We start with an 85-residue minibinder that lays its fourth strand alongside a strand of its target, an NAD(P)-binding domain-containing protein from Lactobacillaceae.

Here is the target: MMQRILLIGATTSLGQVTRNYLLKNSTDEITILDSHATRLVTDDGRETVINGDPTKLDVLVSALQQQDVVLVTLNDNVPSLAANLVAAMQSRQLKRLVLVSSMGIYNEIPAHLGPGTNLKQNRRLQPFRQTADIIENSALDYTIVRPAGLDDGLGDYEVTLKGEPFGGRCVARLAVADVILTAIDTAAYQRESVGVDRPD

And here is the starting design: MPRRLSEEEIRRILREARERLRRPGSEGEIELPEGVRLYLYFSEDGSFSFEYERPGRQRPRYVRAFDRERFERSLERFLRRIFRR

Computed backbone of the complex, before any changes:
């Protein structure tokens, strides 16, 4: 089923891979909201560009018009952006959110896969966990996607639930894009926080 | 509390999965204990995947692999974990 997607984070490596994957493997239409979106080469029939600051509530409320789902593929999570996004989505009665977080925010990475990858050893994950908490406590129909270390290797993957240990330390960007496509185009992973890794 | 699948049950399920997924375009459905349904796919792009459902819950777990042996290892890992509690 065709979905109208508001994409925040289109300029990131994962964002670009994901938008190309969506265009190739679906009939979805993408609205890109980005402060620097003019640097992107876009598909005129499938993609629309809004040049704007996604941290601002009024920009979010305006950009959410006529959208079915919000997709966030930023490299970093910003808790205040998440709070504004939840508020804007609620004001537009839009419920579907797919947001990319990070592995390790629930301390779910086994030690043999890499010391220092869990929140308890890595304070840089605090904004990702805070963002996840904001979203999980909302009424949104969210999917949080927690990828392992992104690469461009084999496209194999497994999905793990919140609290389950990861089975690998890396995952291909194309594999994460496939999980995102599944979450958007099917009813998969509703109100779930899912890990994505390539099992060792 | 659901019991773990026995080694014999796991090997039977893996054998059935192999039989169901012989050619690209093949699909399969295997019923597991506790009303869990396992859905298997061998896609035209050469990938193997599975997902599952529990009764009253739409919380599929998805595995995708581009090699039969890696797929079977992932399926085996899942079968060992699904009823561990």
């Amino acid at each position: 089923m065709m979905q109208r997607i508001l994409l925040i984070g289109a300029t990131t490596s994962l964002g670009q891979v994901t938008r190309n994957y969506l265009l190739k493997n679906s009939t979805d239409e993408i609205t890109i909201l980005d402060s620097h979106a003019t640097r992107l080469v876009t598909d005129d029939g499938r993609e629309t560009v809004i040049n704007g600051d996604p941290t601002k509530l009024d920009v979010l409320v305006s950009a959410l018009q006529q959208q079915d789902v919000v997709l966030v593929t930023l490299n970093d999570n910003v808790p205040s952006l998440a709070a504004n996004l939840v508020a804007a989505m609620q004001s537009r009665q839009l419920k579907r959110l797919v947001l990319v977080s990070s592995m390790g925010i629930y301390n779910e990475i086994p030690a043999h896969l890499g010391p220092g990858t869990n929140l308890k050893q890595n304070r840089r994950l605090q904004p990702f966990r805070q963002t996840a908490d904001i979203i999980e406590n909302s009424a949104l129909d969210y999917t949080i996607v927690r990828p392992a270390g992104l690469d461009d290797g084999l496209g194999d993957y497994e999905v793990t639930l919140k609290g389950e240990p990861f089975g690998g330390r890396c995952v291909a960007r194309l594999a994460v894009a496939d999980v995102i496509l599944t979450a958007i185009d099917t009813a998969a992973y509703q109100r779930e926080s899912v890990g994505v890794d390539r099992p060792d | 509390m659901p019991r773990r699948l026995s080694e014999e049950e796991i090997r039977r399920i893996l054998r059935e999965a192999r039989e169901r997924l012989r050619r690209p375009g093949s699909e399969g459905e295997i019923e597991l204990p506790e009303g869990v349904r396992l859905y298997l796919y061998f896609s035209e792009d050469g990938s193997f995947s599975f997902e599952y459902e529990r009764p009253g819950r739409q919380r599929p777990r998805y595995v995708r692999a581009f090699d039969r042996e890696r797929f079977e290892r992932s399926l085996e890992r899942f079968l060992r974990r699904i009823f561990r509690r």

Every structure and every effect on binding that follows is computed, not measured.

The binder's Tyr62 and Arg64 pair through backbone hydrogen bonds with the target's Val159 and Tyr157. Just past the strand, binder Phe66 rests on target Gly155. The surrounding surface is acidic, and the binder meets it with arginines: Arg59, Arg61, Arg64, Arg70 and Arg81 form salt bridges with the target's Glu192, Glu164, Asp178, Asp156 and Glu158, respectively.

Our first variant changes tyrosine 62 to methionine. Besides pairing with Val159, this tyrosine leans against the target's Tyr157. The variant scores far above the start and becomes the current lead. Met62 keeps the backbone pairing and settles against Val159 instead. Elsewhere, binder Arg57 reaches target Glu192, and binder Arg77 engages Glu158 and Pro165. A slimmer, flexible side chain probably lets the partners fit together more closely.

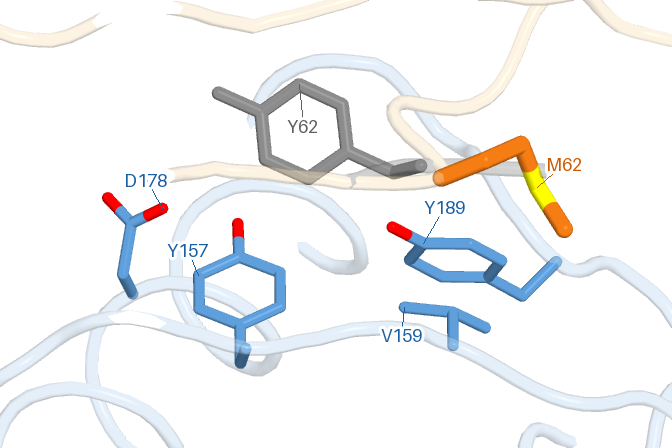
Tyrosine 62 to methionine, with the old side chain gray, the new one orange, and target Tyr157, Val159, Asp178 and Tyr189 blue. Each close-up shows one of several predicted models, with close polar atoms joined by dashes; only those that persist from model to model count as bonds in the text.

Next we take arginine 61 to glutamate, arginine 64 to glutamate and arginine 85 to lysine. In the current lead, both strand arginines contact target Tyr157 and Asp178, while the terminal Arg85 only grazes Lys162. This combination underperforms badly in silico. No reliable placement emerges for the binder. Repulsion between the new glutamates and Asp178 is plausible, though the substitutions cannot be judged separately.

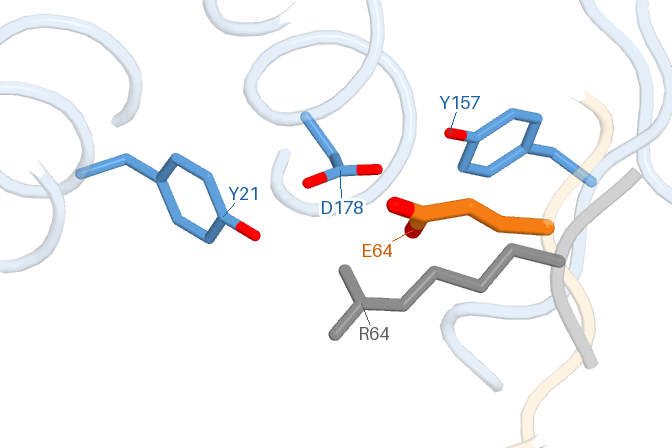
Arginine 64 to glutamate, overlaid on the earlier design's pose, near target Tyr21, Tyr157 and Asp178.

Now consider phenylalanine 66 to serine, in the loop after the strand. The ring covers target Gly155, and the backbone hydrogen-bonds to Asp156. The variant scores far below the current lead. Serine keeps that bond and adds another to Asp156, but the binder shifts and its Ala65 leaves that aspartate. A polar contact apparently cannot replace a broad ring lying on exposed glycine backbone.

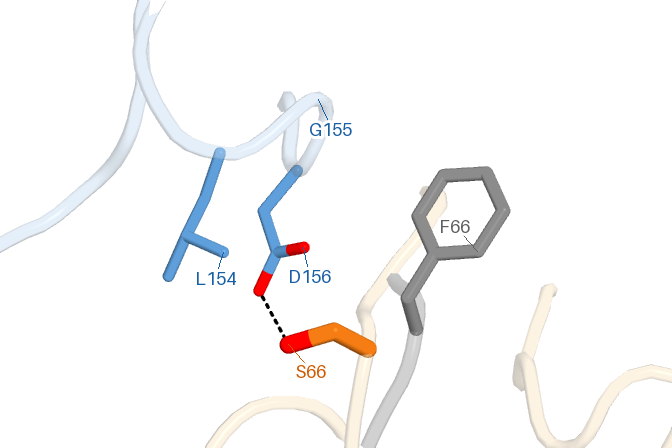
Phenylalanine 66 to serine, beside target Leu154, Gly155 and Asp156.

On the binder's second helix, we change arginine 81 to serine. The arginine forms salt bridges with target Glu158 and Glu164 and hydrogen-bonds to the backbone of Val159. The result falls far below the current lead. Serine finds no lasting partner, and the binder's Ala65 and Arg77 lose contacts too. It is probably too short to span the gap from helix to target.

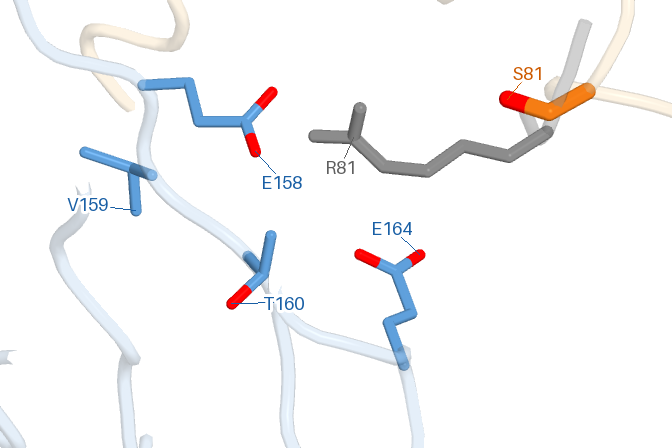
Arginine 81 to serine, with target Glu158, Val159, Thr160 and Glu164.

What about alanine 65 to lysine? This small strand residue sits against target Asp156. In silico, the variant underperforms the current lead by a wide margin. Lysine still touches Asp156 but forms no salt bridge, while the binder's Arg77 and Arg81 lose their hold on Glu158. The extra bulk may disturb how the helix meets the target.

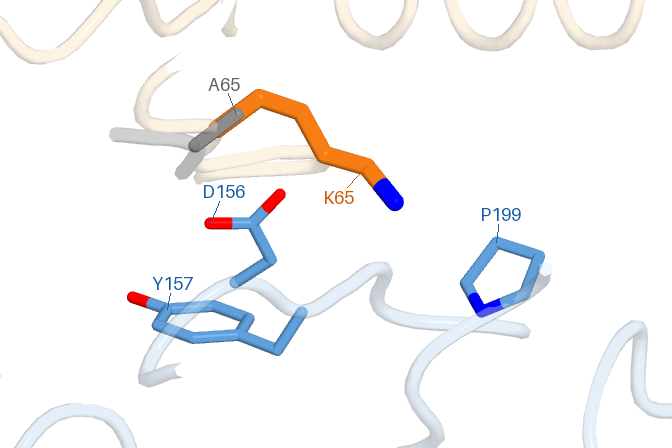
Alanine 65 to lysine, near target Asp156, Tyr157 and Pro199.

Another variant combines arginine 61 to glutamate, arginine 64 to lysine and phenylalanine 66 to methionine. The arginines pair with target Asp178, and the ring lies on Gly155. It scores far below the current lead, and its bound position is too uncertain to read contacts from. An acid facing Asp178 could be responsible, as could the missing ring.

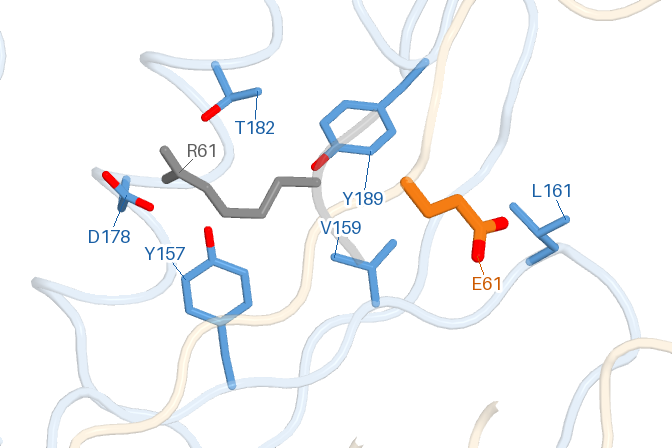
Arginine 61 to glutamate, overlaid on the earlier design's pose, with target residues including Tyr157, Asp178 and Tyr189.

Then come arginine 61 to glutamate, methionine 62 to isoleucine and arginine 84 to lysine. Arg61 contacts target Tyr157, Asp178 and Tyr189, Met62 lies along Val159, and Arg84, in the tail, has no regular partner. This variant heavily underperforms the current lead in silico, again without a dependable pose. Every variant carrying Glu61 has behaved this way, which casts suspicion on the charge reversal, although it never appears alone.

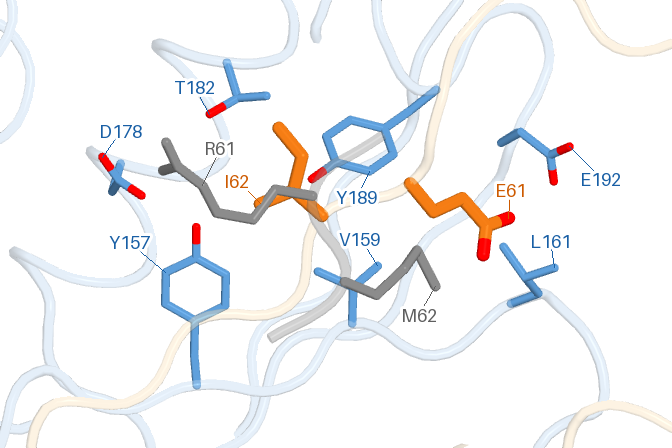
Arginine 61 to glutamate and methionine 62 to isoleucine, overlaid on the earlier design's pose, near target Tyr157, Val159, Leu161 and Asp178.

We turn to leucine 14 to isoleucine, valine 63 to glycine and arginine 64 to lysine. Leu14, in the first helix, makes no lasting target contact. Val63 touches target Glu158, and Arg64 engages target Tyr21, Tyr157 and Asp178. The variant scores above the current lead and takes its place, so all three substitutions carry forward.

Lys64 gives up the hydrogen bond to target Tyr21 but preserves the other contacts. Gly63 only brushes the target, and binder Arg61 now nestles against Tyr157. Trimming the strand may help it settle, but no single substitution can claim the credit.

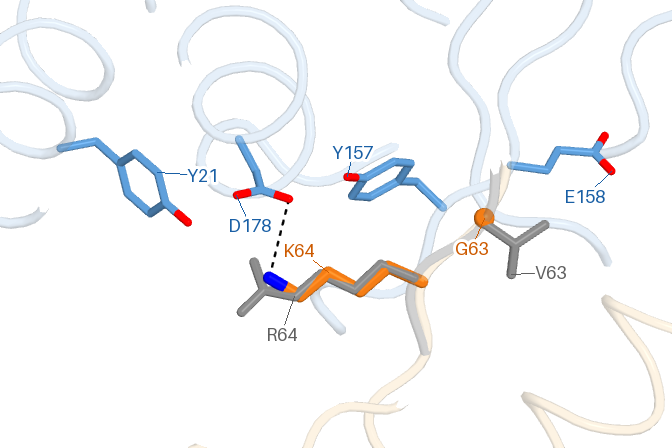
Arginine 64 to lysine and valine 63 to glycine, with target Tyr21, Tyr157, Glu158 and Asp178.

Back on the second helix, we try arginine 81 to methionine, replacing the residue that reaches target Glu158, Val159 and Glu164. The variant scores about level with the current lead, and arginine stays. Methionine trades the polar bonds for packing against Thr160 and Glu164. Set beside serine, admittedly tried in an earlier lead, this suggests that reach matters more here than charge.

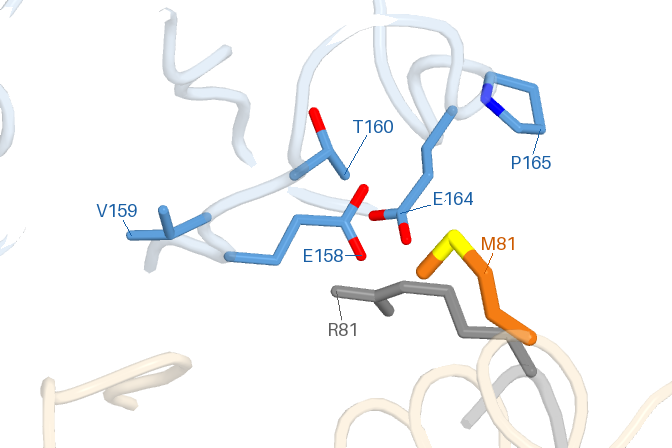
Arginine 81 to methionine, near target Glu158, Thr160, Glu164 and Pro165.

One helical turn away, we change arginine 77 to phenylalanine. This arginine forms a salt bridge with target Glu158. Here the variant scores far below the current lead. The ring does find contacts, against Glu158, Pro165 and Gly167, but it likely covers the glutamate without compensating its charge.

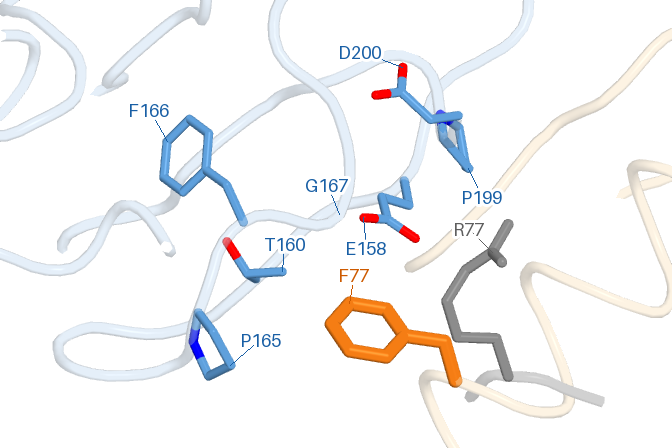
Arginine 77 to phenylalanine, with target residues including Glu158, Pro165 and Gly167.

At the beginning of the fourth strand, we take proline 60 to alanine. The proline rests against target Tyr189. This variant outperforms the current lead in silico and replaces it. Alanine keeps that contact, and the preceding binder loop gains others: Arg54 with target Glu192, Arg57 with the backbone of Gln190, and Gln58 with Ala187. Proline restricts the backbone, so removing it may free the loop to approach the target.

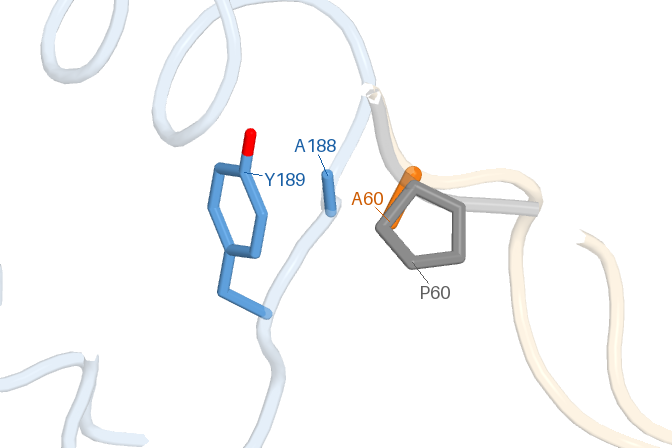
Proline 60 to alanine, beside target Ala188 and Tyr189.

At the same position, still against target Tyr189, we now change alanine 60 to isoleucine. The variant lands far below the current lead. The binder shifts, Ile60 meets Tyr157 and Asp178 instead, and the newly gained loop contacts disappear. With alanine ahead of both proline and isoleucine, this spot seems to suit a small residue that leaves the backbone unconstrained.

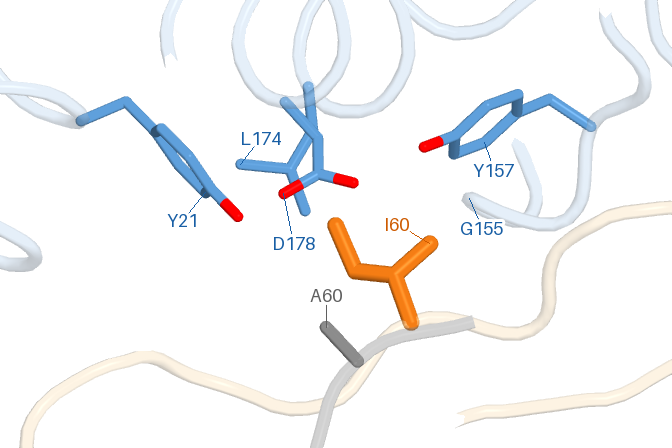
Alanine 60 to isoleucine, with the old binder overlaid on the new pose, near target Tyr21, Tyr157 and Asp178.

Next is serine 74 to leucine, on the second helix, where serine just skims target Tyr157, Glu158 and Pro199. The outcome is essentially a tie, and the current lead stands. Leucine fits against Tyr157 and Pro199, and the binder's Arg77 and Arg81 gain packing, but Arg77 loses its hydrogen bond to Pro165. The gains and the loss may cancel.

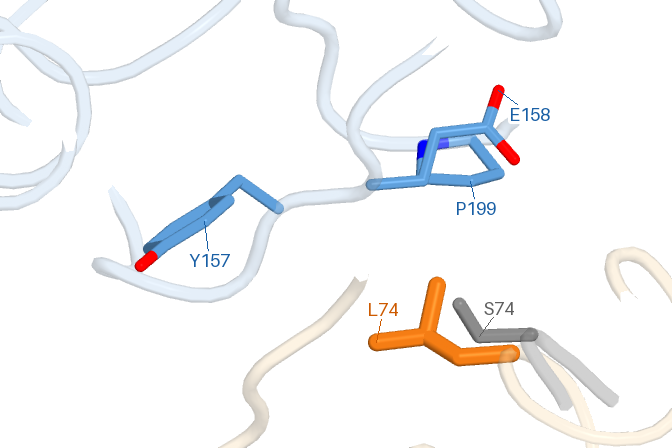
Serine 74 to leucine, with target Tyr157, Glu158 and Pro199.

Near the binder's amino terminus, we change arginine 4 to lysine, at a loop position with no consistent target contact. The variant scores on a par with the current lead and is not kept. Lysine also stays clear of the target. The binder's Arg77 and Arg81 pick up some packing, with no evident benefit.

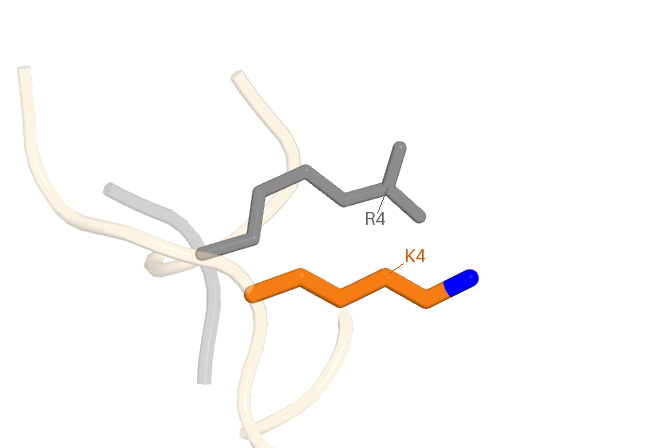
Arginine 4 to lysine, with no target residue near enough to draw.

In the third strand, glutamate 51 to aspartate shortens a side chain that has no steady partner on the target. This scores much the same as the current lead, which remains in place. Asp51 finds no partner either. Binder Arg61 loses its bonds to Tyr157 and Asp178, and Met62 leaves Leu161, so the contacts do not explain the tie.

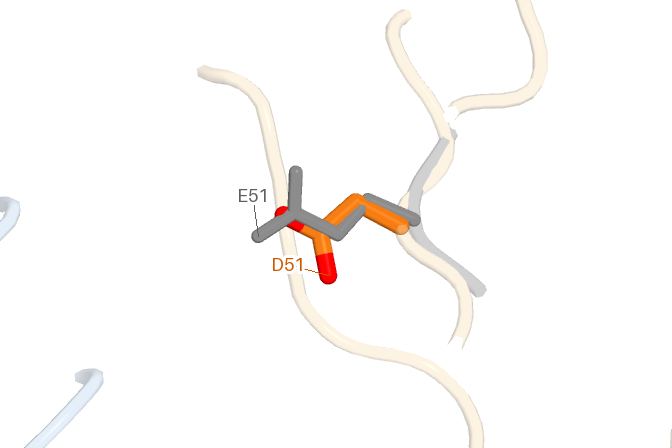
Glutamate 51 to aspartate, with no target residue close enough to show.

Now we combine lysine 64 to tyrosine, phenylalanine 66 to tryptophan and serine 74 to valine. Lys64 engages target Tyr157 and Asp178, Phe66 covers Gly155, and Ser74 lightly touches the patch around Glu158. The variant roughly matches the current lead and is not adopted. Tyr64 keeps the Tyr157 contacts without the salt bridge, Trp66 still covers Gly155, and Val74 presses on Glu158 and Pro199. Either that salt bridge is dispensable, or the other substitutions make up for it.

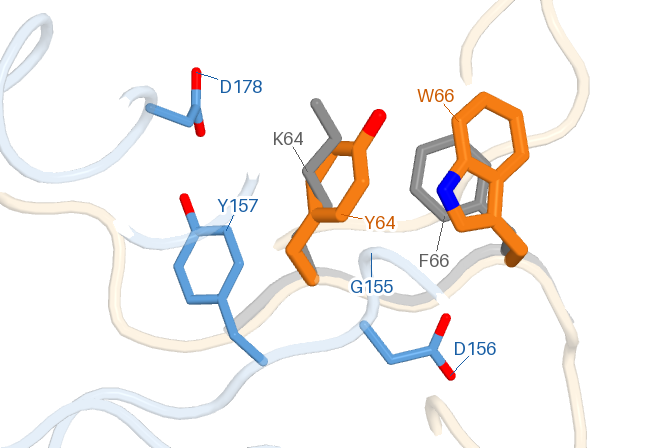
Lysine 64 to tyrosine and phenylalanine 66 to tryptophan, near target Gly155, Asp156, Tyr157 and Asp178.

We also try alanine 65 to glutamate, where the methyl group rests on target Asp156. In silico, this greatly underperforms the current lead. The binder adopts a different pose, in which Glu65 merely grazes the target's Lys24. Repulsion from Asp156 may contribute, but since lysine also fares poorly here, limited room is the likelier common explanation.

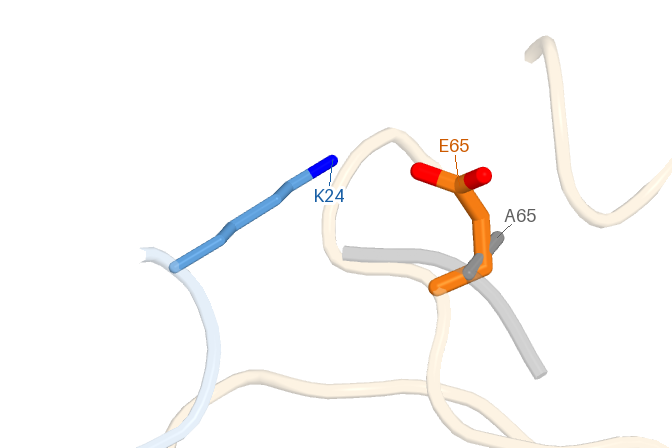
Alanine 65 to glutamate, with the old binder overlaid on the new pose, beside target Lys24.

The best design overall is therefore the lead that introduced Ala60. It carries leucine 14 to isoleucine, proline 60 to alanine, tyrosine 62 to methionine, valine 63 to glycine and arginine 64 to lysine. It scores far above the start, and its interface is predicted with confidence.

Here is its sequence: MPRRLSEEEIRRIIREARERLRRPGSEGEIELPEGVRLYLYFSEDGSFSFEYERPGRQRARMGKAFDRERFERSLERFLRRIFRR

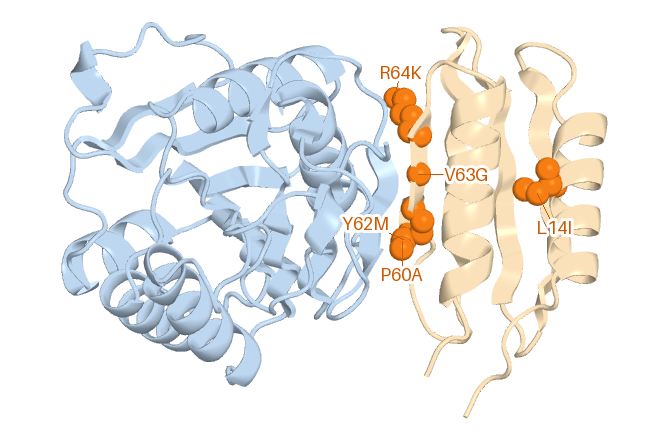
The whole final complex, with the target pale blue, the binder pale orange, and side chains that differ from the start as orange spheres.

So what does this target want from a binder? The predictions favor a strand whose positions 62 and 64 pair with the backbone of target Val159 and Tyr157. Along that binder strand, they favor alanine at 60, flexible methionine over tyrosine at 62, and alanine at 65, followed by an aromatic ring at 66 to cover target Gly155. Arginine at 61 and lysine at 64 complement target Asp178, although tyrosine at 64 is tolerated alongside other substitutions, as is glycine at 63.

Around the strand, the favored design meets acids with arginines: binder Arg54 and Arg57 at target Glu192, Arg70 at Asp156, and Arg77 and Arg81 at Glu158. Of these, only the last two were varied. Position 77 appears to need its charge, while 81 accepts a long neutral side chain.

The predictions argue against serine at 66 or 81, bulky residues at 60 or 65, phenylalanine at 77 and, on the evidence of combined substitutions only, acids facing target Asp178.